The starting design is a nanobody of 113 residues, modelled against a putative bacterial pre-16S rRNA nuclease. Everything said here about structures and binding comes from computation, not measurement.

Target sequence: MGRILGIDYGEKRVGIAITNPLNIPMPLETVSSDRIMHRIEELLNEYEIDLIVVGNPMEGKRREMVERFIEKLKSNVKVKVVEWDESFTSRRAEEVMRKMKKKPSKDRGAVDRIAASIILEEYLSSN

Starting nanobody: EVQLVESGGGVVQPGGSLRLSCVASRINYRLFTMAWYRQTPGNQRDWLATILLAGFTLYADSVKGRFTVSRDNAKNTVYLQMNSLRPEDTALYYCRDEIRDYWGQGTLVTVSS

Co-folded model of the target and the binder:
């Protein structure tokens, strides 16, 4: 019934995806990392969101950053927040997007929001 | 165990068209992000096109404008429409599940003059 929000959190940019009523992940938008908490709050007011899925890199500095974001998110929202392991998702999205030439200026951040939609695809394929 | 099954390959003259299909062999195996690749003997598989569950598409430059990837989610099927075929398009064509990393067995396309 409710929507699922997908997050590909990065140091500078955050990709956002949301499921439609047919439970299909849709790339939604890309926002700067310093605006993500406010943007999630707006989305929670705009949509009935039951779950937020945050892609979690396997290791390293980025993983630590994502885990701190998840802690902050959990303390600021009432909606369930889960982590999802990002096996091949981000790398594949980046490889495919590097080959896109049709919309270079319009595709800023497209990799991020496509990665977020693929995170949701992986979540749905396993749950 | 799931199998991806490509179909629609065959022999066609230059300038002709073919439509390839890709389905899963099992009920309840929902196709997510899917891609088409092709391979000639002795060479690596070349990426051609990708389609997300949401319908977003991406193409390799070599086929842009001639090939169209599409999907019918109600039929759980992905397609590759190939137009203006050339002899260099002769290859074994594969679909691939980019989420779960499965490959199909391939369907042969031969473009002969």
């Amino acid at each position: 019934m409710g929507r699922i929000l997908g997050i590909d959190y990065g140091e500078k940019r955050v990709g956002i995806a949301i499921t439609n009523p047919l439970n299909i992940p849709m790339p939604l938008e890309t926002v700067s990392s310093d605006r993500i908490m406010h943007r999630i709050e707006e989305l929670l007011n705009e949509y009935e969101i039951d779950l937020i899925v945050v892609g979690n890199p396997m290791e390293g500095k980025r993983r630590e950053m994502v885990e701190r974001f998840i802690e902050k998110l959990k303390s600021n929202v009432k909606v369930k927040v889960v982590e999802w392991d990002e096996s091949f998702t981000s790398r594949r999205a980046e490889e495919v997007m590097r080959k896109m030439k049709k919309k270079p200026s319009k595709d800023r951040g497209a990799v991020d929001r496509i990665a977020a939609s693929i995170i949701l695809e992986e979540y749905l394929s396993s749950n | 165990e799931v199998q991806l099954v490509e179909s629609g390959g065959g022999v066609v003259q230059p300038g002709g068209s073919l439509r390839l299909s890709c389905v899963a062999s099992r009920i309840n195996y929902r196709l997510f992000t899917m891609a088409w690749y092709r391979q000639t003997p002795g060479n690596q598989r070349d990426w051609l096109a990708t389609i997300l569950l949401a319908g977003f598409t991406l193409y390799a430059d070599s086929v842009k404008g001639r090939f169209t990837v599409s999907r019918d989610n109600a039929k759980n099927t992905v397609y590759l429409q190939m137009n203006s075929l050339r002899p260099e398009d002769t290859a074994l064509y594969y679909c691939r599940d980019e989420i779960r990393d499965y490959w199909g067995q391939g369907t042969l396309v031969t473009v002969s003059s």

Numbering runs sequentially along each chain, without an antibody scheme. The nanobody lies across target helices and a neighbouring strand. Its CDR1 residues Phe32 and Thr33, CDR2 Leu53 and CDR3 Ile99 gather around the target's helical Glu121, while CDR2 also reaches the strand from Ile24 to Pro27. Elsewhere, binder Trp47 and Leu58 meet the helix bearing target Val96, Lys99 and Met100, and binder Asp101 forms a salt bridge with target Arg92. Every substitution below is in the binder.

The first round makes p.Thr33Ile in CDR1, where threonine hydrogen-bonds to target Glu121, partly through the backbone. Is this a predicted upgrade or downgrade? An upgrade, and it is carried forward. Ile33 keeps the backbone bond and rests against target Ile118 and Glu121, while binder Leu52 gains contact with Ile118 and binder Ile99 with target Ser125. The longer side chain probably fills this spot well enough to repay the lost hydroxyl.

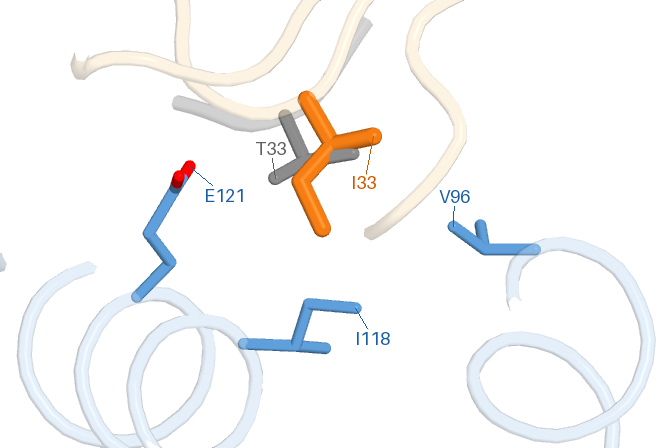
The p.Thr33Ile site, with the old side chain in gray, the new one in orange, and target Val96, Ile118 and Glu121 in blue. Each close-up shows one of several predicted models, with close polar atoms joined by dashes; the text goes by what most predictions agree on, which may be fewer bonds.

Next, p.Ile33Val + p.Leu58Ile alters the residue touching target Ile118 and Glu121 and a CDR2 leucine lying against target Lys99 and Met100. Is the pair predicted to bind more tightly than the best design so far? No, far more weakly, and it is dropped. No reliable placement emerges. Shortening one side chain and moving the other's branch point may spoil the fit, but their effects cannot be separated.

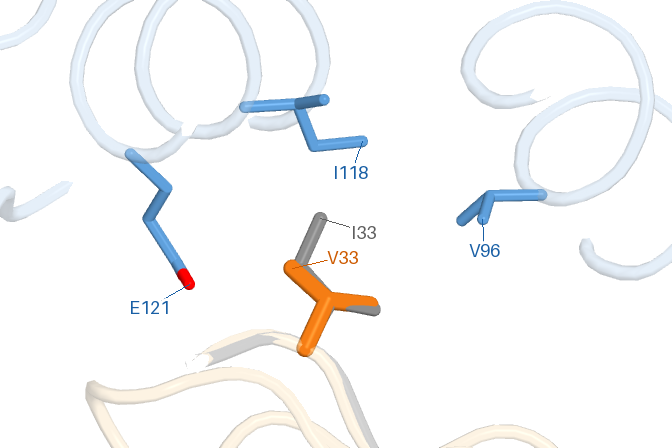
The p.Ile33Val variant laid onto the earlier design's pose, near target Val96, Ile118 and Glu121.

In CDR2, p.Leu53Gly + p.Ala54Ser replaces a leucine that touches target Ile24 and Glu121, with a backbone bond to the latter, and an alanine that touches target Met26. Should we expect a downgrade? No, a predicted upgrade, and both are kept. Gly53 retains the backbone bond, and Ser54 meets Met26 and Pro27. Binder Arg30 and Asn73 now reach Ile24, and binder Phe32 reaches target Pro25. Removing bulk may let the strand settle closer, though neither substitution can be credited alone.

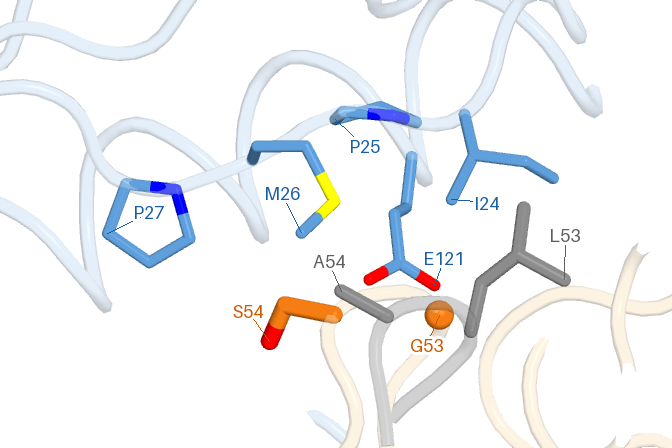
The p.Leu53Gly + p.Ala54Ser sites beside target Ile24, Pro25, Met26, Pro27 and Glu121.

One position earlier, p.Leu52Gly removes the side chain resting on target Ile118. Does the prediction move up or down? Far down, so leucine stays. Gly52 only grazes target Glu121. Binder Phe56 takes up contact with Ile118, and binder Leu58 with target Met100 and Lys103, but these apparently cannot replace leucine's hydrophobic cover of the helix.

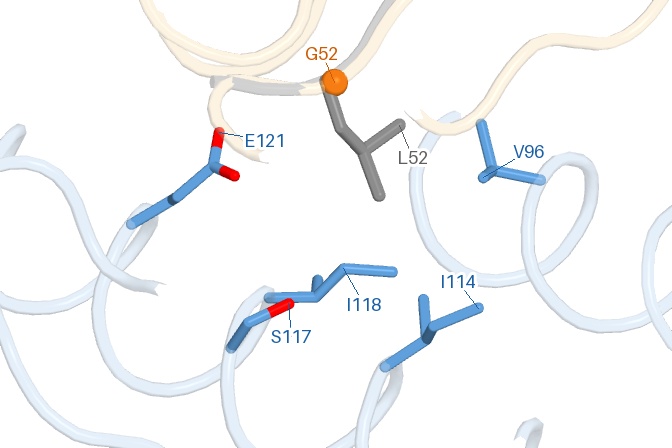
The p.Leu52Gly site with target Val96, Ile114, Ser117, Ile118 and Glu121.

In CDR1, p.Leu31Val + p.Phe32His changes a leucine with no consistent target contact and the ring nestled among target Pro25, Glu121, Leu124 and Ser125. Is tighter binding predicted? No, much weaker binding, and the pair is discarded. The variant cannot be placed with confidence. Histidine's smaller, more polar ring is the likelier cause, although Val31 could disturb the loop.

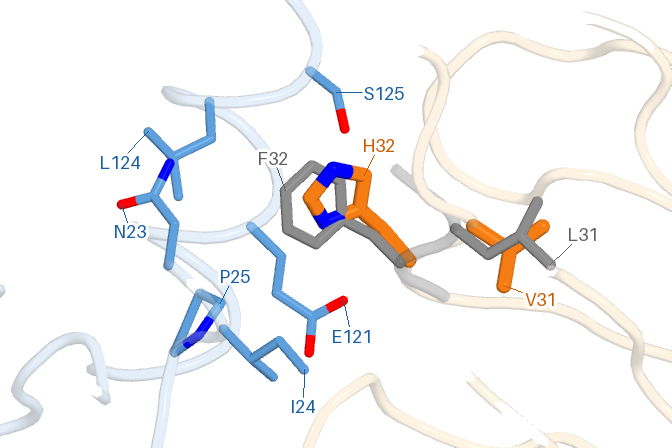
The p.Leu31Val + p.Phe32His sites near target Pro25, Glu121, Leu124 and Ser125.

With p.Ser54Gly + p.Glu98Met, the changes fall on the serine against target Met26 and Pro27 and a CDR3 glutamate that touches and salt-bridges target Arg92. Should this count as a predicted downgrade? Yes, a large one, and neither is kept. The nanobody adopts a different pose, with a backbone-to-backbone bond from Gly54 to target Pro25. Met98 lies against target Val96 and Lys99, with a backbone bond to the latter. Losing the charge pair may release the earlier arrangement, but glycine's flexibility could also contribute.

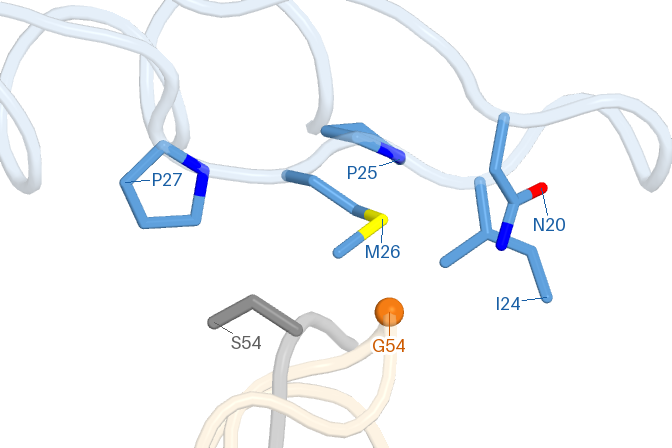
The p.Ser54Gly site with target Ile24, Pro25, Met26 and Pro27.

In CDR3, p.Arg100Lys replaces an arginine leaning on target Ser125. Is that an upgrade or a downgrade in the model? Neither; it is a sideways move, and arginine remains. Lys100 hydrogen-bonds to the backbone of Ser125, suggesting that either long, positive side chain serves at this helix end.

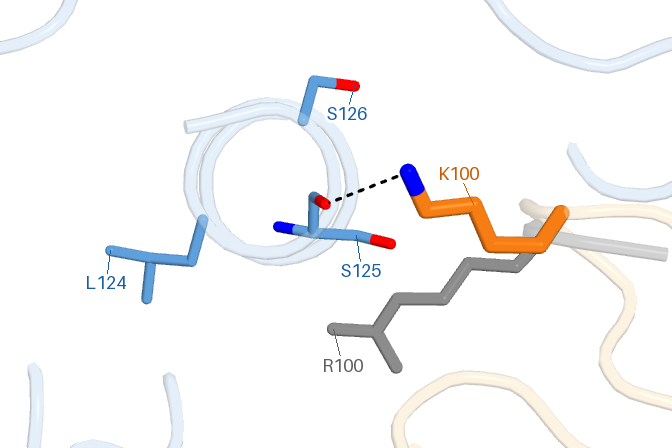
The p.Arg100Lys site beside target Leu124, Ser125 and Ser126.

The substitution p.Phe32Val exchanges the ring among target Pro25, Glu121, Leu124 and Ser125 for a short, branched group. Is the variant expected to bind more tightly? No, far more weakly, and it is set aside. The model finds no dependable pose. Valine is hydrophobic too, but probably cannot span the space between the target's strand and helix.

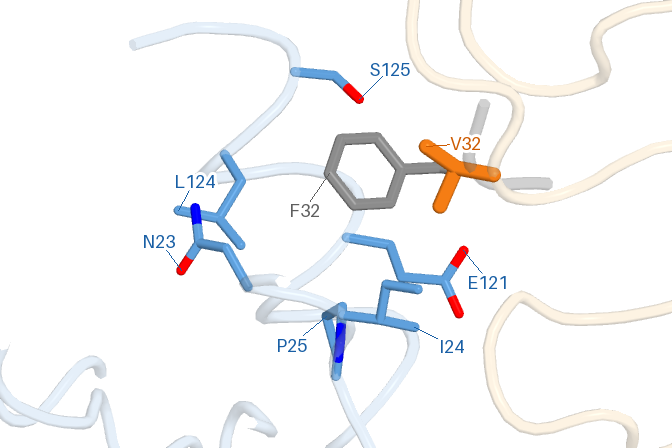
The p.Phe32Val site with target Pro25, Glu121, Leu124 and Ser125.

The pair p.Phe32Tyr + p.Leu52Pro alters that same ring along with the leucine covering target Ile118. Do the predictions mark it as a downgrade? Yes, a severe one, so it goes no further. Its position on the target is unresolved. Proline constrains the backbone and removes a leucine whose loss has already proved costly, making it a suspect, but this round cannot judge either substitution separately.

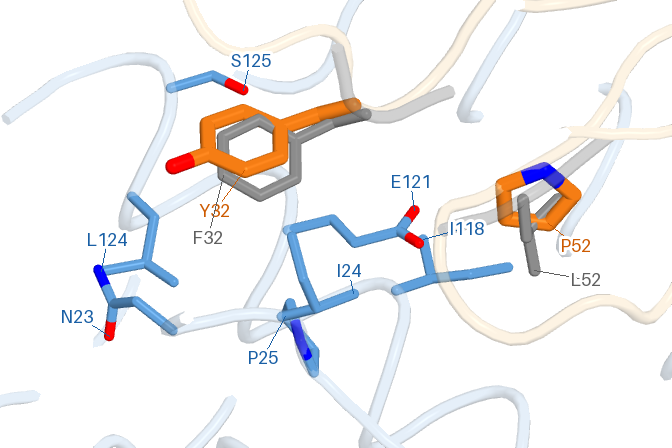
The p.Phe32Tyr + p.Leu52Pro sites with target Asn23, Pro25, Ile118, Glu121 and Leu124.

With p.Ile33Gln, a polar side chain replaces the isoleucine that touches target Ile118 and Glu121 and holds the latter through a backbone bond. Is the computed result better or worse? About the same, and Ile33 stays. Gln33 keeps the backbone bond and hydrogen-bonds to target Ser90 and Glu122. Binder Leu58 gains target Glu95, and binder Arg100 bonds to the backbone of target Ser125. However, binder Tyr37 loses its bond to target Arg92, and binder Ser54 leaves target Met26. Gains and losses seem to cancel, so this position need not be hydrophobic.

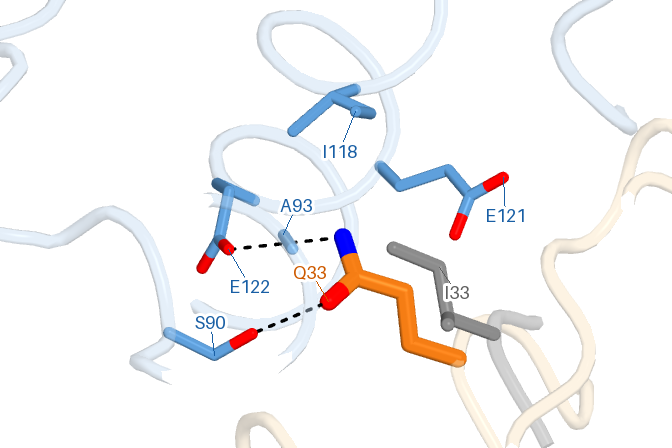
The p.Ile33Gln site among target Ser90, Ala93, Ile118, Glu121 and Glu122.

Now p.Phe32Ile + p.Leu58Asp changes the ring beside target Pro25 and Leu124 and the leucine against target Val96 and Lys99. Does modelled binding tighten? No, it weakens greatly, and both are left behind. No trustworthy complex is obtained. The valine result makes loss of the ring a plausible cause, though the short, charged aspartate may add to it.

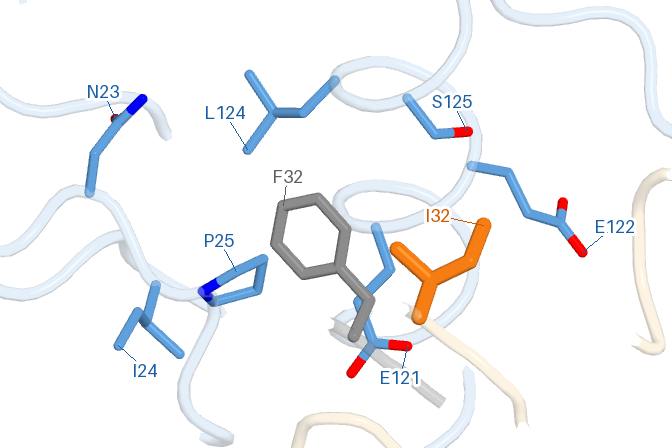
The p.Phe32Ile site near target Pro25, Glu121, Leu124 and Ser125.

A single substitution, p.Leu58Glu, puts an acid in place of the leucine touching target Val96 and Lys99. Is a downgrade predicted? No, essentially a lateral move, and leucine is retained. Glu58 still lies along Lys99 and forms a salt bridge with target Lys103, while binder Thr50 meets target Arg92. The charge pair plausibly offsets the lost hydrophobic contact with Val96.

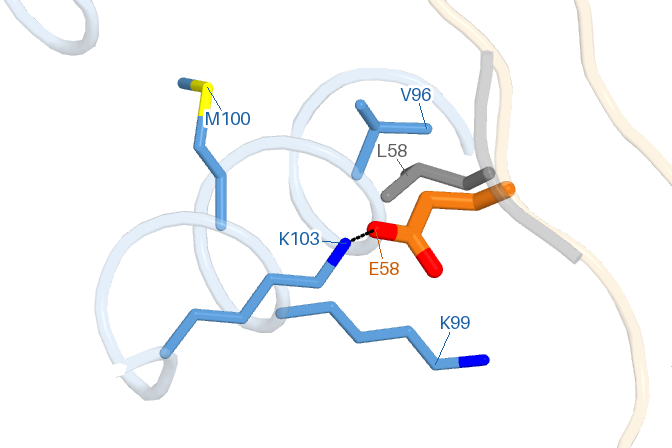
The p.Leu58Glu site with target Val96, Lys99, Met100 and Lys103.

Back in CDR2, p.Ser54Asn enlarges the residue against target Met26 and Pro27. Should we expect an upgrade or a downgrade? A large predicted downgrade, so serine stays. Asn54 keeps both neighbours and even adds a hydrogen bond to target Ser117, so the contacts do not explain the result. The amide may be awkward to accommodate where the smaller alanine and serine fit.

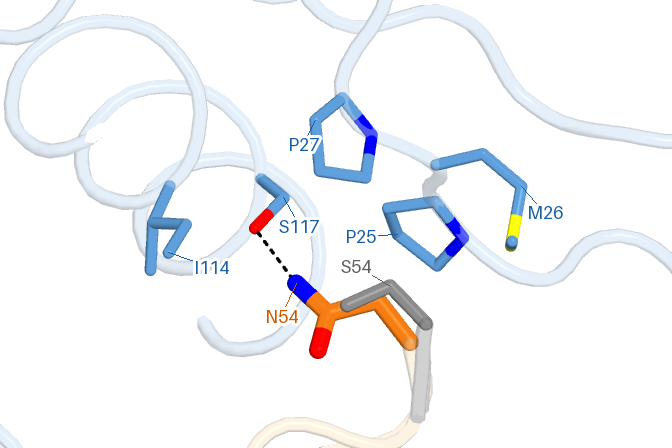
The p.Ser54Asn site with target Pro25, Met26, Pro27, Ile114 and Ser117.

The pair p.Arg30Ser + p.Arg96Tyr replaces a CDR1 arginine resting on target Ile24 and a CDR3 arginine close to the like charges of target Arg91 and Arg92. Is it predicted to bind more tightly? No, far more weakly, and both arginines remain. Neither new residue holds a steady target contact, although binder Phe32 gains Ile24. Any relief of repulsion may be outweighed by losing Arg30's contact or reshaping CDR3; the round cannot say which.

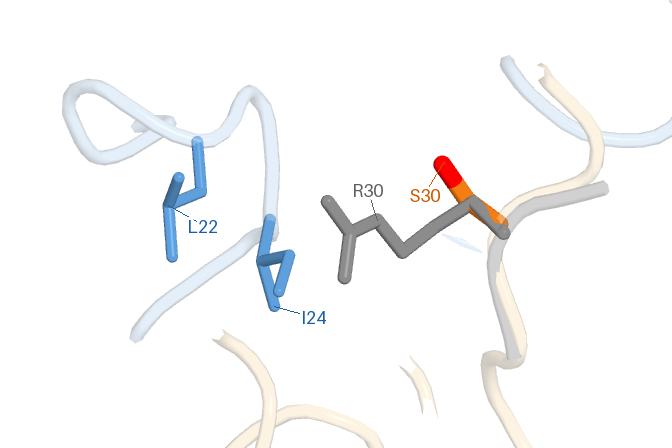
The p.Arg30Ser site beside target Leu22 and Ile24.

On its own, p.Phe32Tyr adds a hydroxyl to the ring among target Pro25, Glu121, Leu124 and Ser125. Should it be considered a downgrade? No, a predicted upgrade, and it is carried forward. Tyr32 preserves those contacts and hydrogen-bonds to the backbone of target Asn23, while binder Arg100 bonds to the backbone of Ser125. The ring probably keeps filling the space while its hydroxyl ties it to the strand. This points to Pro52 as the problem in the earlier pairing.

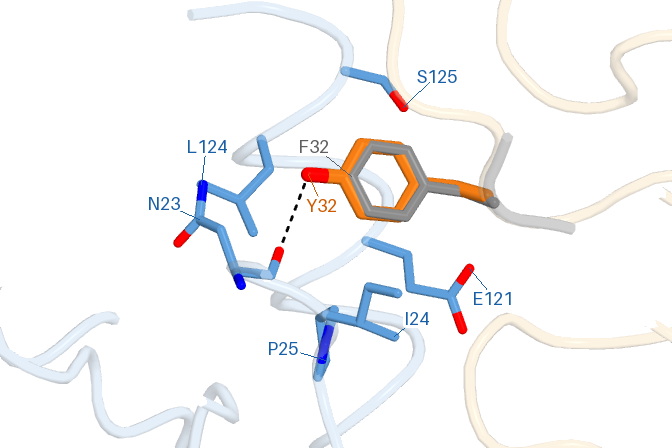
The p.Phe32Tyr site with target Asn23, Pro25, Glu121, Leu124 and Ser125.

In CDR3, p.Ile99His replaces an isoleucine lying across target Glu121, Glu122 and Ser125. Is this an upgrade or a downgrade by prediction? A downgrade, and isoleucine is kept. His99 touches Glu122 and Ser125 and hydrogen-bonds to Glu122 and target Ser126, while binder Ile33 gains target Arg92 and Ala93. Position 99 no longer touches Glu121, however, and the new polar bonds may not repay that lost fit.

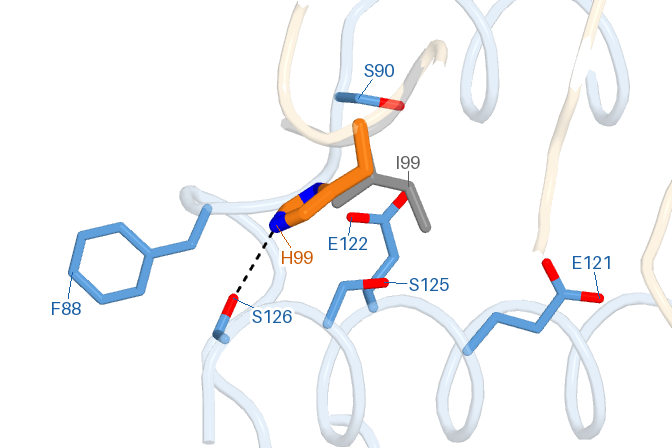
The p.Ile99His site with target Glu121, Glu122, Ser125 and Ser126.

The best design overall carries p.Phe32Tyr + p.Thr33Ile + p.Leu53Gly + p.Ala54Ser. It is predicted to bind far better than the start, with a confidently modelled interface.

Final nanobody: EVQLVESGGGVVQPGGSLRLSCVASRINYRLYIMAWYRQTPGNQRDWLATILGSGFTLYADSVKGRFTVSRDNAKNTVYLQMNSLRPEDTALYYCRDEIRDYWGQGTLVTVSS

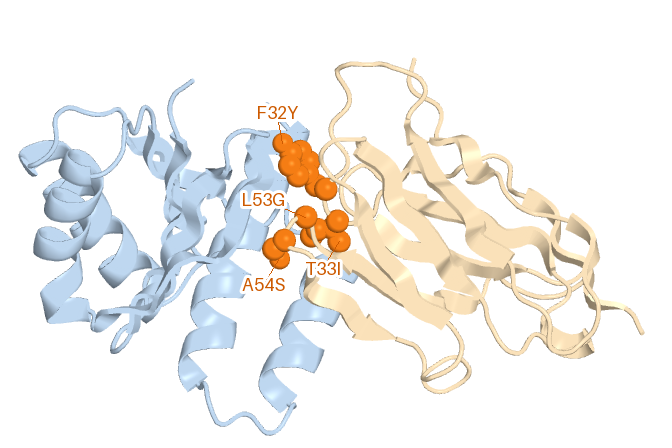
The whole final complex, with the target in pale blue, the binder in pale orange, and side chains that differ from the start as orange spheres.

For this target, the predictions favor a binder that surrounds Glu121, holding it through backbone bonds from binder positions 33 and 53. Position 32 needs a large aromatic ring between the target's strand and helix, preferably tyrosine, which reaches the backbone of target Asn23. Leucine at 52 covers target Ile118, and isoleucine at 99 lies along the same helix. Small residues, Gly53 with Ser54, suit the strand. Binder Glu98, paired with target Arg92, and binder Arg30, against target Ile24, look worth keeping, though neither is changed alone.

The predictions allow isoleucine or glutamine at binder position 33, leucine or glutamate at 58, and arginine or lysine at 100. They disfavor smaller side chains at 32, glycine or probably proline at 52, asparagine at 54 and histidine at 99. An added hydrogen bond appears most useful here when the existing close fit survives with it.